Engineer: The target is a HeH/LEM domain-containing protein from an unclassified Anaerococcus, possibly just one domain: MLVKTNRKFYDVLEDAYRNVGDEFEVTKERYIDLNNKVSGFVSAVEAKEVEANDPLDNLTVNELKDLLDADGIEYDSKAKKEDLKALLNK

The starting binder is an antibody Fv: VH: QVQLQQSGAELVKPGASVKLSCTPSGFDITGYYMQWVKQRPEQGLEWIGRIAPKVGFTKYDPKFQGKATITADTSSNTAYLQLSSLTSEDTAVYYCASEPITGEGPGSLEYWGQGTTVTVSS VL: DIEMTQSPSSLGVSVGEKVTMSCKSSQNVPKNKYGKSFLAWYQQKPGQSPKLLIYWASNRASGVPDRFTGTGSGTDFTLTISSVKAEDLAVYYCQQKYGYPFTFGAGTKLELK

The two are predicted to dock like this:
Amino acid sequence: MLVKTNRKFYDVLEDAYRNVGDEFEVTKERYIDLNNKVSGFVSAVEAKEVEANDPLDNLTVNELKDLLDADGIEYDSKAKKEDLKALLNK
Amino acid sequence: QVQLQQSGAELVKPGASVKLSCTPSGFDITGYYMQWVKQRPEQGLEWIGRIAPKVGFTKYDPKFQGKATITADTSSNTAYLQLSSLTSEDTAVYYCASEPITGEGPGSLEYWGQGTTVTVSS
Amino acid sequence: DIEMTQSPSSLGVSVGEKVTMSCKSSQNVPKNKYGKSFLAWYQQKPGQSPKLLIYWASNRASGVPDRFTGTGSGTDFTLTISSVKAEDLAVYYCQQKYGYPFTFGAGTKLELK
Repeated sequence: MLVKTNRKFYDVLEDAYRNVGDEFEVTKERYIDLNNKVSGFVSAVEAKEVEANDPLDNLTVNELKDLLDADGIEYDSKAKKEDLKALLNK
Repeated sequence: QVQLQQSGAELVKPGASVKLSCTPSGFDITGYYMQWVKQRPEQGLEWIGRIAPKVGFTKYDPKFQGKATITADTSSNTAYLQLSSLTSEDTAVYYCASEPITGEGPGSLEYWGQGTTVTVSS
Repeated sequence: DIEMTQSPSSLGVSVGEKVTMSCKSSQNVPKNKYGKSFLAWYQQKPGQSPKLLIYWASNRASGVPDRFTGTGSGTDFTLTISSVKAEDLAVYYCQQKYGYPFTFGAGTKLELK
């Protein structure tokens, strides 16, 4: 997910200096961790969500199969969601 | 019965952007791949890309990445094509077309809009 | 990209003639497990939008007359009009839908002699 810092700090995990207003990518877990240490430390950037980059994540397995069926792409009837997404993203 | 109604002709200057619309009647776009095709004057057809509107899943011809942006608004039942940084090479008729998202369908561009003429003039 | 080469680029015909036009792909357009090739033919009459004519290489779209026949597989596909009518004067395009981007051929223009 994309976040914006509300405080100046050195990001030890990313080896980067962050100024107030800098935008950078973090995991959801890191976002929670940063704000637990200092309330309001970083804010989520609403327009840029790093976690949800694949729109296919919002489809069910059956809906992914419908997309593949329309394209005539073969898949295992027991295929996992990640396998179906990989076929559509080729 | 089924119609894909496209927005009106555009006369635009080089460097500008334009956003074309395509609104079907007779079906909900969430059940279809909505696709865009370019045809320059006296030339053939070029596939630009498509969208699965329910979740905004897009695919493009690499030639149009950075030029074309395909979006959809399911609440207005409308697909869009935005063309940026227009040049004379973008002067063309732009068609929208639809393909049912079903294995029992034709697997091809079944319904076509009337086309929208974009003219880029200096 | 899969290039689609159509020949001839134009063809002069008389009403009642049999015509055959070719669409060749630069790569194999395979059949899926149901024996279907993702290859379509479109008809575009002057001043009109394209119209789906043939899908799955050989299936006629709804309302398409029996005189239109699609055949072929692999890299070689053919559209045949068994007895041309005046209303068939158009440009005919093939399109592959196997691999992104979904390319069209350059078209075959059917003209009345």

Where does it sit?

Analyst: On a mostly helical patch combining hydrophobic P55, L56, L59, L67 and L88 with acidic E63, D66, D69 and D71. Binder residues are marked HC or LC, for heavy or light chain, and numbered sequentially along each. All structures and binding effects here are computed, not measured.

Engineer: HC K54 touches target L59 and salt-bridges E63, HC G103 grazes D69 and A70, and LC K33 makes a backbone hydrogen bond with E74. Would HC K54N + HC G103V + LC K33R bind worse or better?

Analyst: Far worse, in prediction, with no reliable pose. Asparagine cannot form the salt bridge, which may contribute.

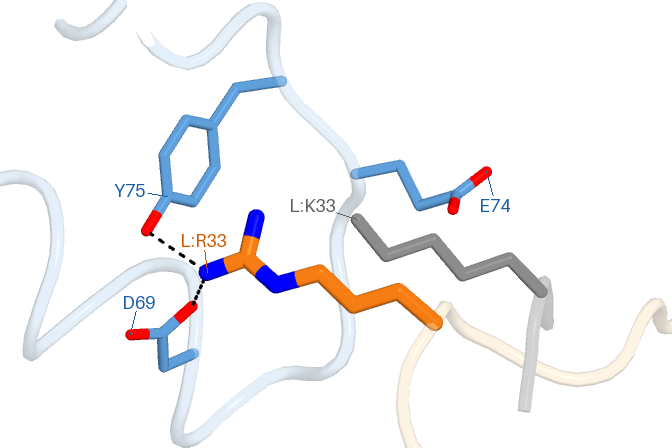
LC K33R beside target D69, E74 and Y75, with the old side chain gray, the new orange and the target blue. In every panel, a dashed line is a polar contact in that particular model; the text follows the consensus of the predictions, so the two can differ.

Engineer: HC R50 pairs with target D71, and HC K54 with E63. What is the net effect of HC R50E + HC K54R?

Analyst: A large predicted loss, and no dependable placement. Arginine preserves one charge, but glutamate at HC 50 probably repels D71.

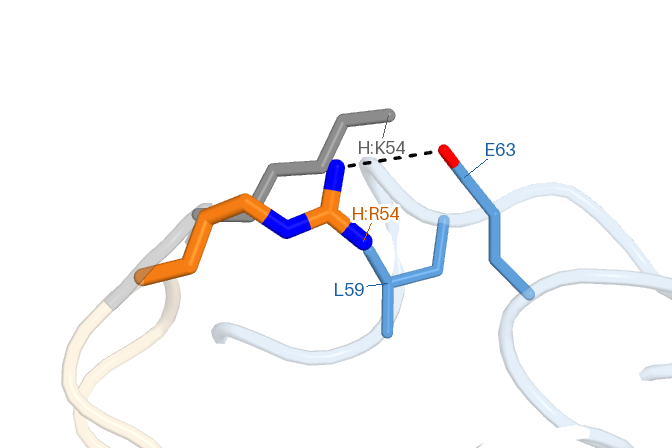
HC K54R with target L59 and E63.

Engineer: HC F57, in CDR-H2, rests against target P55, L56 and L88, while HC P100 skims A70. Tell me what HC F57V + HC P100R does to affinity.

Analyst: It lowers predicted affinity sharply, leaving the pose uncertain. Valine may be too short to span those three hydrophobic residues.

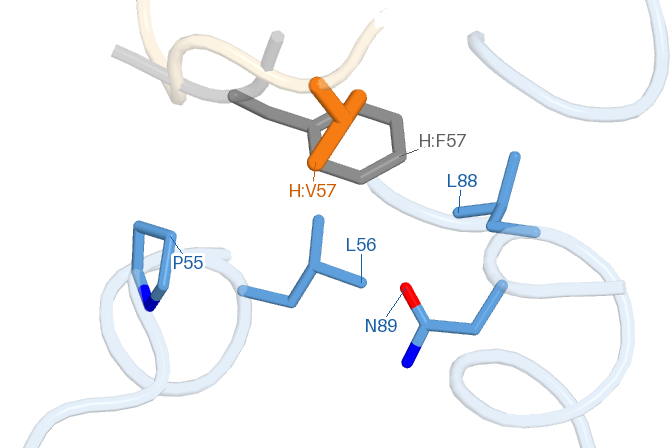
HC F57V with target P55, L56, L88 and N89.

Engineer: HC Y33 hydrogen-bonds to target L67's backbone and contacts L67 and A70. Would HC Y33R + HC F57W, also replacing that phenylalanine, hurt or help?

Analyst: It hurts modelled binding badly, and no convincing complex emerges. Arginine loses the flat ring, and tryptophan may not fit phenylalanine's space.

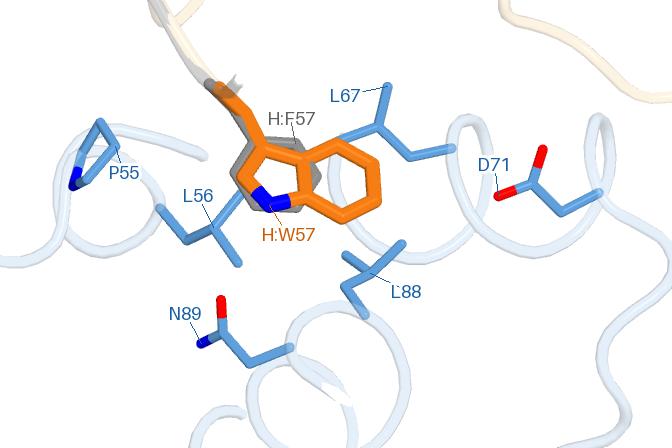
HC F57W, overlaid on the incumbent's pose, near target P55, L56, L67 and L88.

Engineer: Besides HC F57's hydrophobic contacts, HC E99 lies near the like-charged target D71, and LC F38 touches G72. What is the net result of HC F57Y + HC E99W + LC F38Y?

Analyst: A large computed loss, without a trustworthy pose. Any relief from repulsion may be outweighed by tryptophan's bulk or the added hydroxyls.

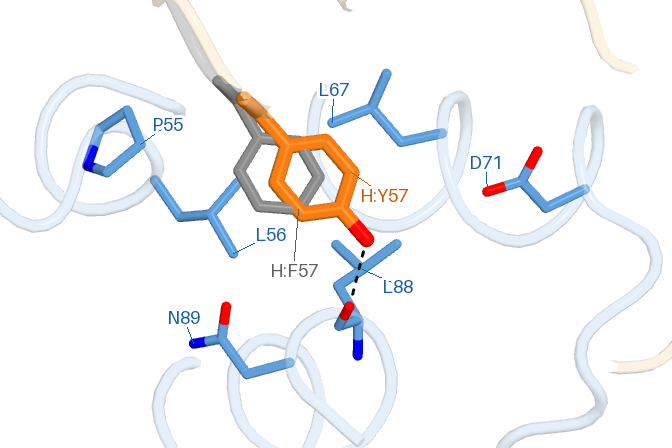
HC F57Y near target P55, L56, L67 and L88.

Engineer: Take HC Y33 on target L67, HC F57 on the hydrophobic cluster and HC P100 by A70. What does HC Y33F + HC F57Q + HC P100L do to affinity?

Analyst: Predicted affinity drops steeply, and the placement is unresolved. Deleting the hydrogen-bonding hydroxyl and putting an amide against leucines are both plausible costs.

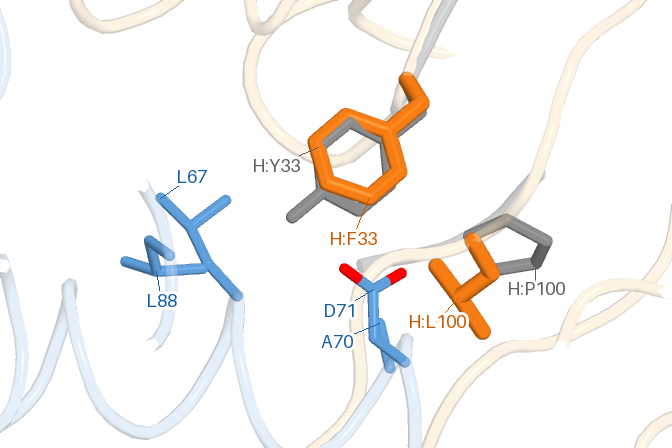
HC Y33F + HC P100L, overlaid on the incumbent's pose, with target L67, A70, D71 and L88.

Engineer: In CDR-L1, LC N32 brushes target G72 and E74, and LC F38 lies against G72. Would LC N32Q + LC F38L be worse or better?

Analyst: Neither, as modelled, so the incumbent stays. Glutamine settles against G72, leucine only grazes D71 and G72, and LC K33 gains a salt bridge to D69. These changes may offset one another.

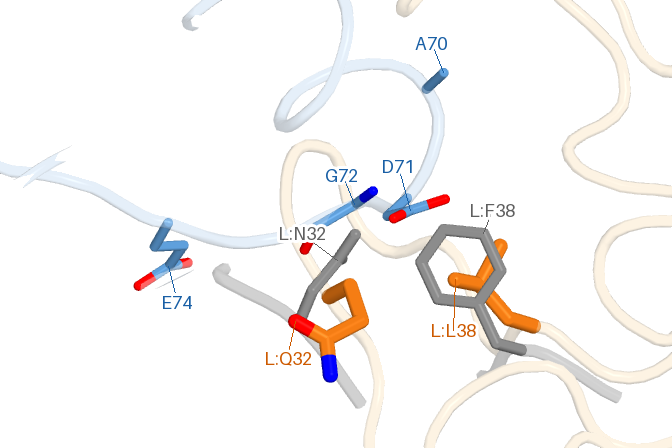
LC N32Q + LC F38L with target A70, D71, G72 and E74.

Engineer: HC F57 covers target P55, L56 and L88, and HC G103 hardly reaches D69 and A70. What is the net effect of HC F57V + HC G103N?

Analyst: A heavy predicted loss, with no credible pose. Both F57V mutants fare alike, suggesting the ring matters, though losing a flexible glycine could also hurt.

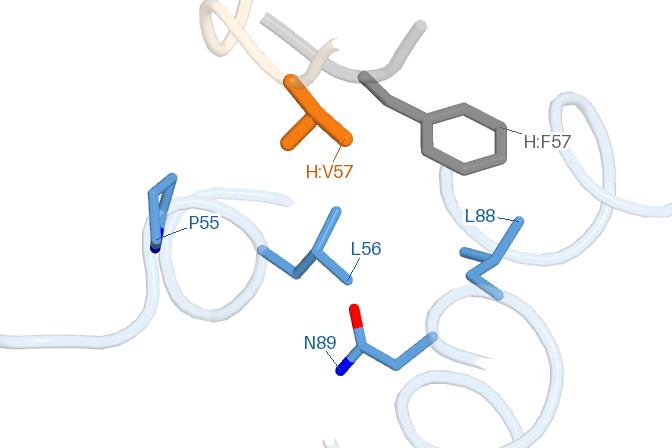
HC F57V with target P55, L56, L88 and N89.

Engineer: HC V55 contacts target P55, N58 and L59, LC F38 meets G72, and LC Y100 skims D71 and K90. Tell me how HC V55R + LC F38L + LC Y100W affects affinity.

Analyst: It lowers computed affinity greatly. Arginine gains an E63 salt bridge and a hydrogen bond to N58's backbone, but leaves P55. LC W100 finds no lasting contact, HC K54 loses L59, and HC K59 loses N89. New polar bonds apparently cannot repay the lost contacts.

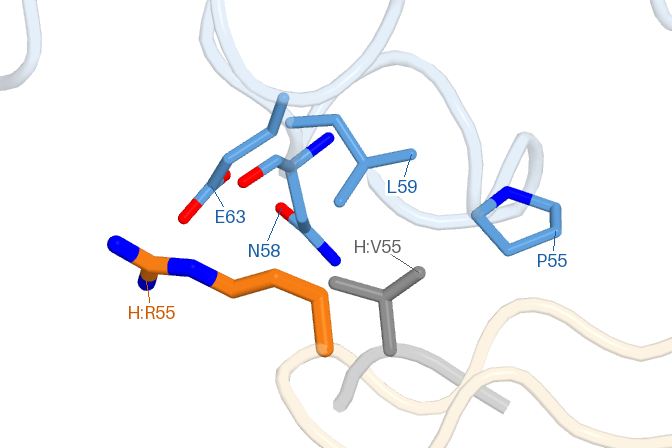
HC V55R with target P55, N58, L59 and E63.

Engineer: HC A52 just reaches target L67, and HC G105, in CDR-H3, has no stable contact. Would HC A52V + HC G105P bind worse or better?

Analyst: Better, by prediction, and this mutant becomes the incumbent. Valine packs against L67, while proline stays off the target. The pose shifts: HC T102 meets D66, HC P106 meets A70, and HC E99 no longer crowds D71, though LC K33 loses its E74 hydrogen bond. Valine may fill a gap and proline may stiffen the loop, but their effects cannot be separated.

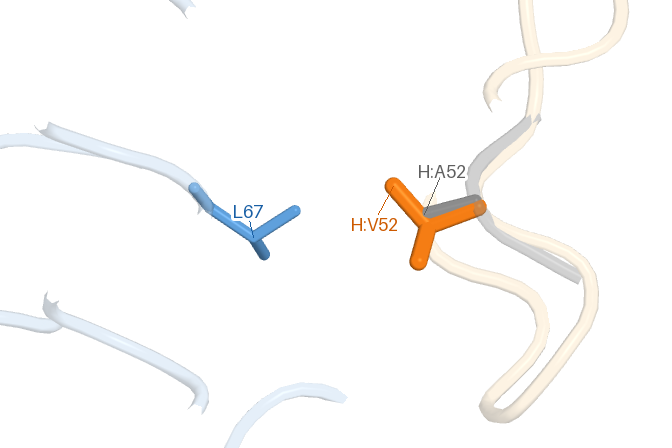
HC A52V with target L67, the old binder overlaid on the new pose.

Engineer: HC Y33 now hydrogen-bonds to target D71 as well as L67, and HC G56 grazes P55. What is the net effect of HC Y33E + HC G56N?

Analyst: A large modelled loss. The pose moves, and glutamate still touches L67 but loses both hydrogen bonds. It and HC E99 sit near D71, probably repelling it. Asparagine still only grazes P55.

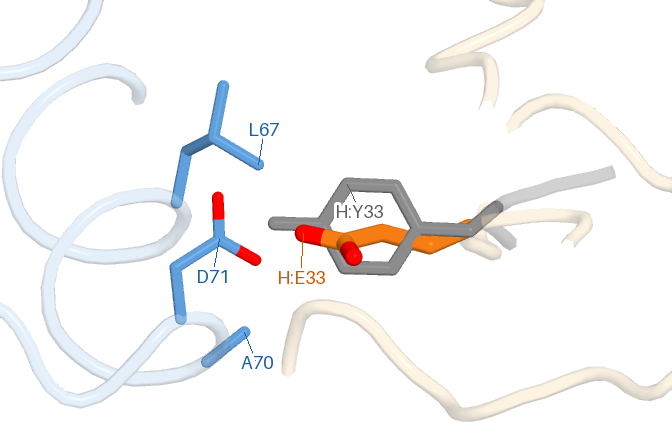
HC Y33E with target L67, A70 and D71.

Engineer: HC V55 sits against target P55, N58 and L59, and HC P106 against A70. What does HC V55L + HC P106R do to affinity?

Analyst: It cuts predicted affinity severely, with no reliable pose. As with arginine, a longer side chain at HC 55 may fit poorly, though replacing the proline could be responsible.

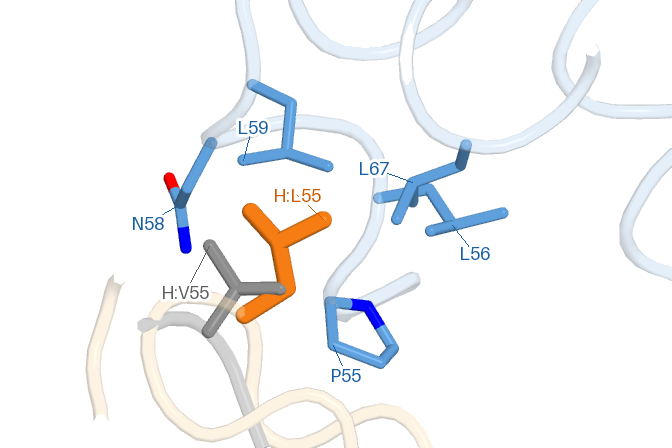
HC V55L, overlaid on the incumbent's pose, near target P55, N58 and L59.

Engineer: HC K59 hydrogen-bonds to the backbone of target N89 and K90, and HC I101 contacts D66 and L67. Would HC K59Q + HC I101F weaken or strengthen binding?

Analyst: It is predicted to weaken it greatly. Glutamine loses those bonds and only brushes L88, while phenylalanine keeps L67 alone. HC Y33 loses A70 and HC T102 loses D66, suggesting disturbed packing nearby.

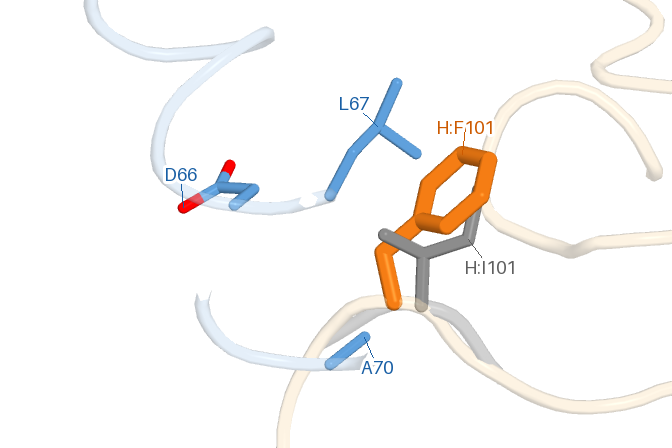
HC I101F with target D66, L67 and A70.

Engineer: HC V52 touches target L67, while LC Y34 contacts D69 and G72 and hydrogen-bonds to D69's backbone. What is the net outcome of HC V52L + LC Y34H?

Analyst: A large computed loss. Leucine keeps L67, but histidine disengages, HC Y33 loses A70, and HC I101 and HC T102 lose D66. Leucine may overfill a space that suits valine, or the missing tyrosine may be the cause.

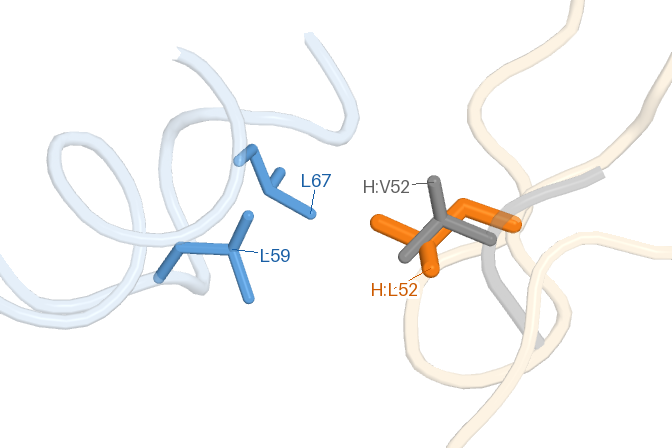
HC V52L with target L59 and L67.

Engineer: HC Y33 holds target L67, A70 and D71, HC K59 holds N89 and K90, and HC I101 holds D66 and L67. Tell me what HC Y33K + HC K59F + HC I101L does to affinity.

Analyst: It lowers expected affinity drastically, and no pose is convincing. Phenylalanine cannot donate lysine's hydrogen bonds, and a positive charge probably cannot replace tyrosine's fit.

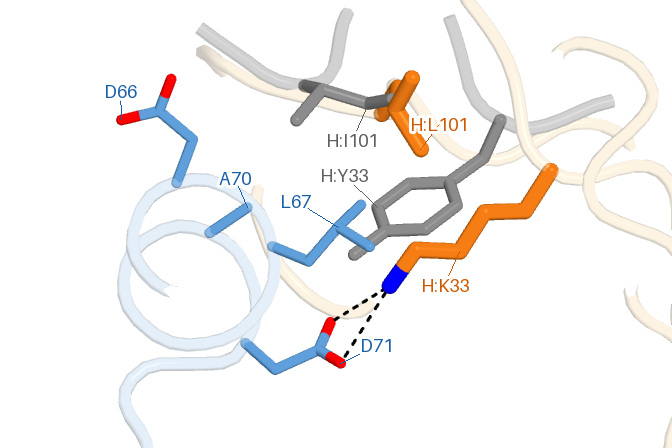
HC Y33K + HC I101L with target D66, L67, A70 and D71.

Engineer: LC S37, LC N59 and LC P101, one in each light-chain CDR, make no steady target contact. Would LC S37N + LC N59T + LC P101L be worse or better?

Analyst: Better, in the models, making it the incumbent. None of the new residues holds the target, yet LC K97 now salt-bridges D71 and hydrogen-bonds to A70's backbone. Meanwhile, hydrogen bonds from HC K59 to N89 and LC Y34 to D69 disappear. The effect looks indirect, perhaps through loop shape, and no single substitution can be credited.

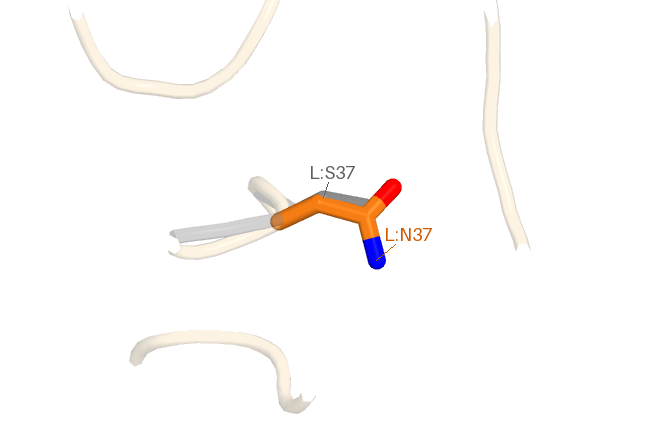
LC S37N, the old binder overlaid on the new pose, with no target residue close enough to draw.

Engineer: Which design is best overall?

Analyst: That one, carrying HC A52V + HC G105P + LC S37N + LC N59T + LC P101L. It is predicted to bind far better than the start, with a confidently modelled interface: VH: QVQLQQSGAELVKPGASVKLSCTPSGFDITGYYMQWVKQRPEQGLEWIGRIVPKVGFTKYDPKFQGKATITADTSSNTAYLQLSSLTSEDTAVYYCASEPITGEPPGSLEYWGQGTTVTVSS VL: DIEMTQSPSSLGVSVGEKVTMSCKSSQNVPKNKYGKNFLAWYQQKPGQSPKLLIYWASTRASGVPDRFTGTGSGTDFTLTISSVKAEDLAVYYCQQKYGYLFTFGAGTKLELK

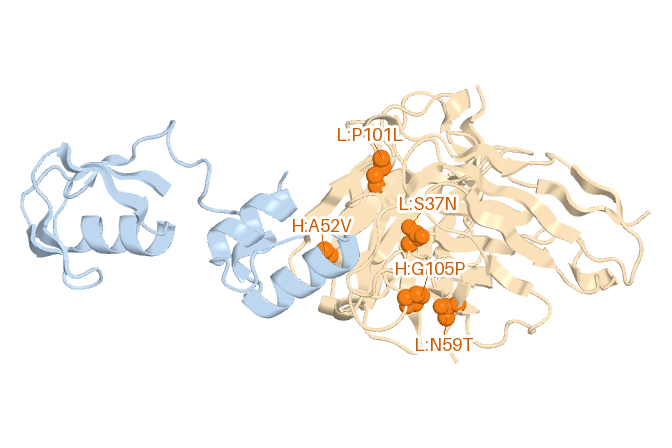
The final complex, with the target pale blue, the binder pale orange and substituted side chains as orange spheres.

Engineer: What does this target want from a binder?

Analyst: The predictions favor closely fitted hydrophobic contacts: phenylalanine at HC 57 against target P55, L56 and L88, compact valines at HC 55 and HC 52 against L59 and L67 respectively, and isoleucine at HC 101 against D66 and L67. Tyrosine at HC 33 supplies both a ring and hydrogen bonds.

They also favor positive partners for the target's acids: HC R50 and LC K97 for D71, HC K54 for E63, and LC K33 for D69. HC K59 bonds to the backbone of target L88 and K90.

They argue against adding acids near D71, replacing HC Y33 or HC F57, and enlarging those valines. Since every mutant combines substitutions, each individual preference remains an inference.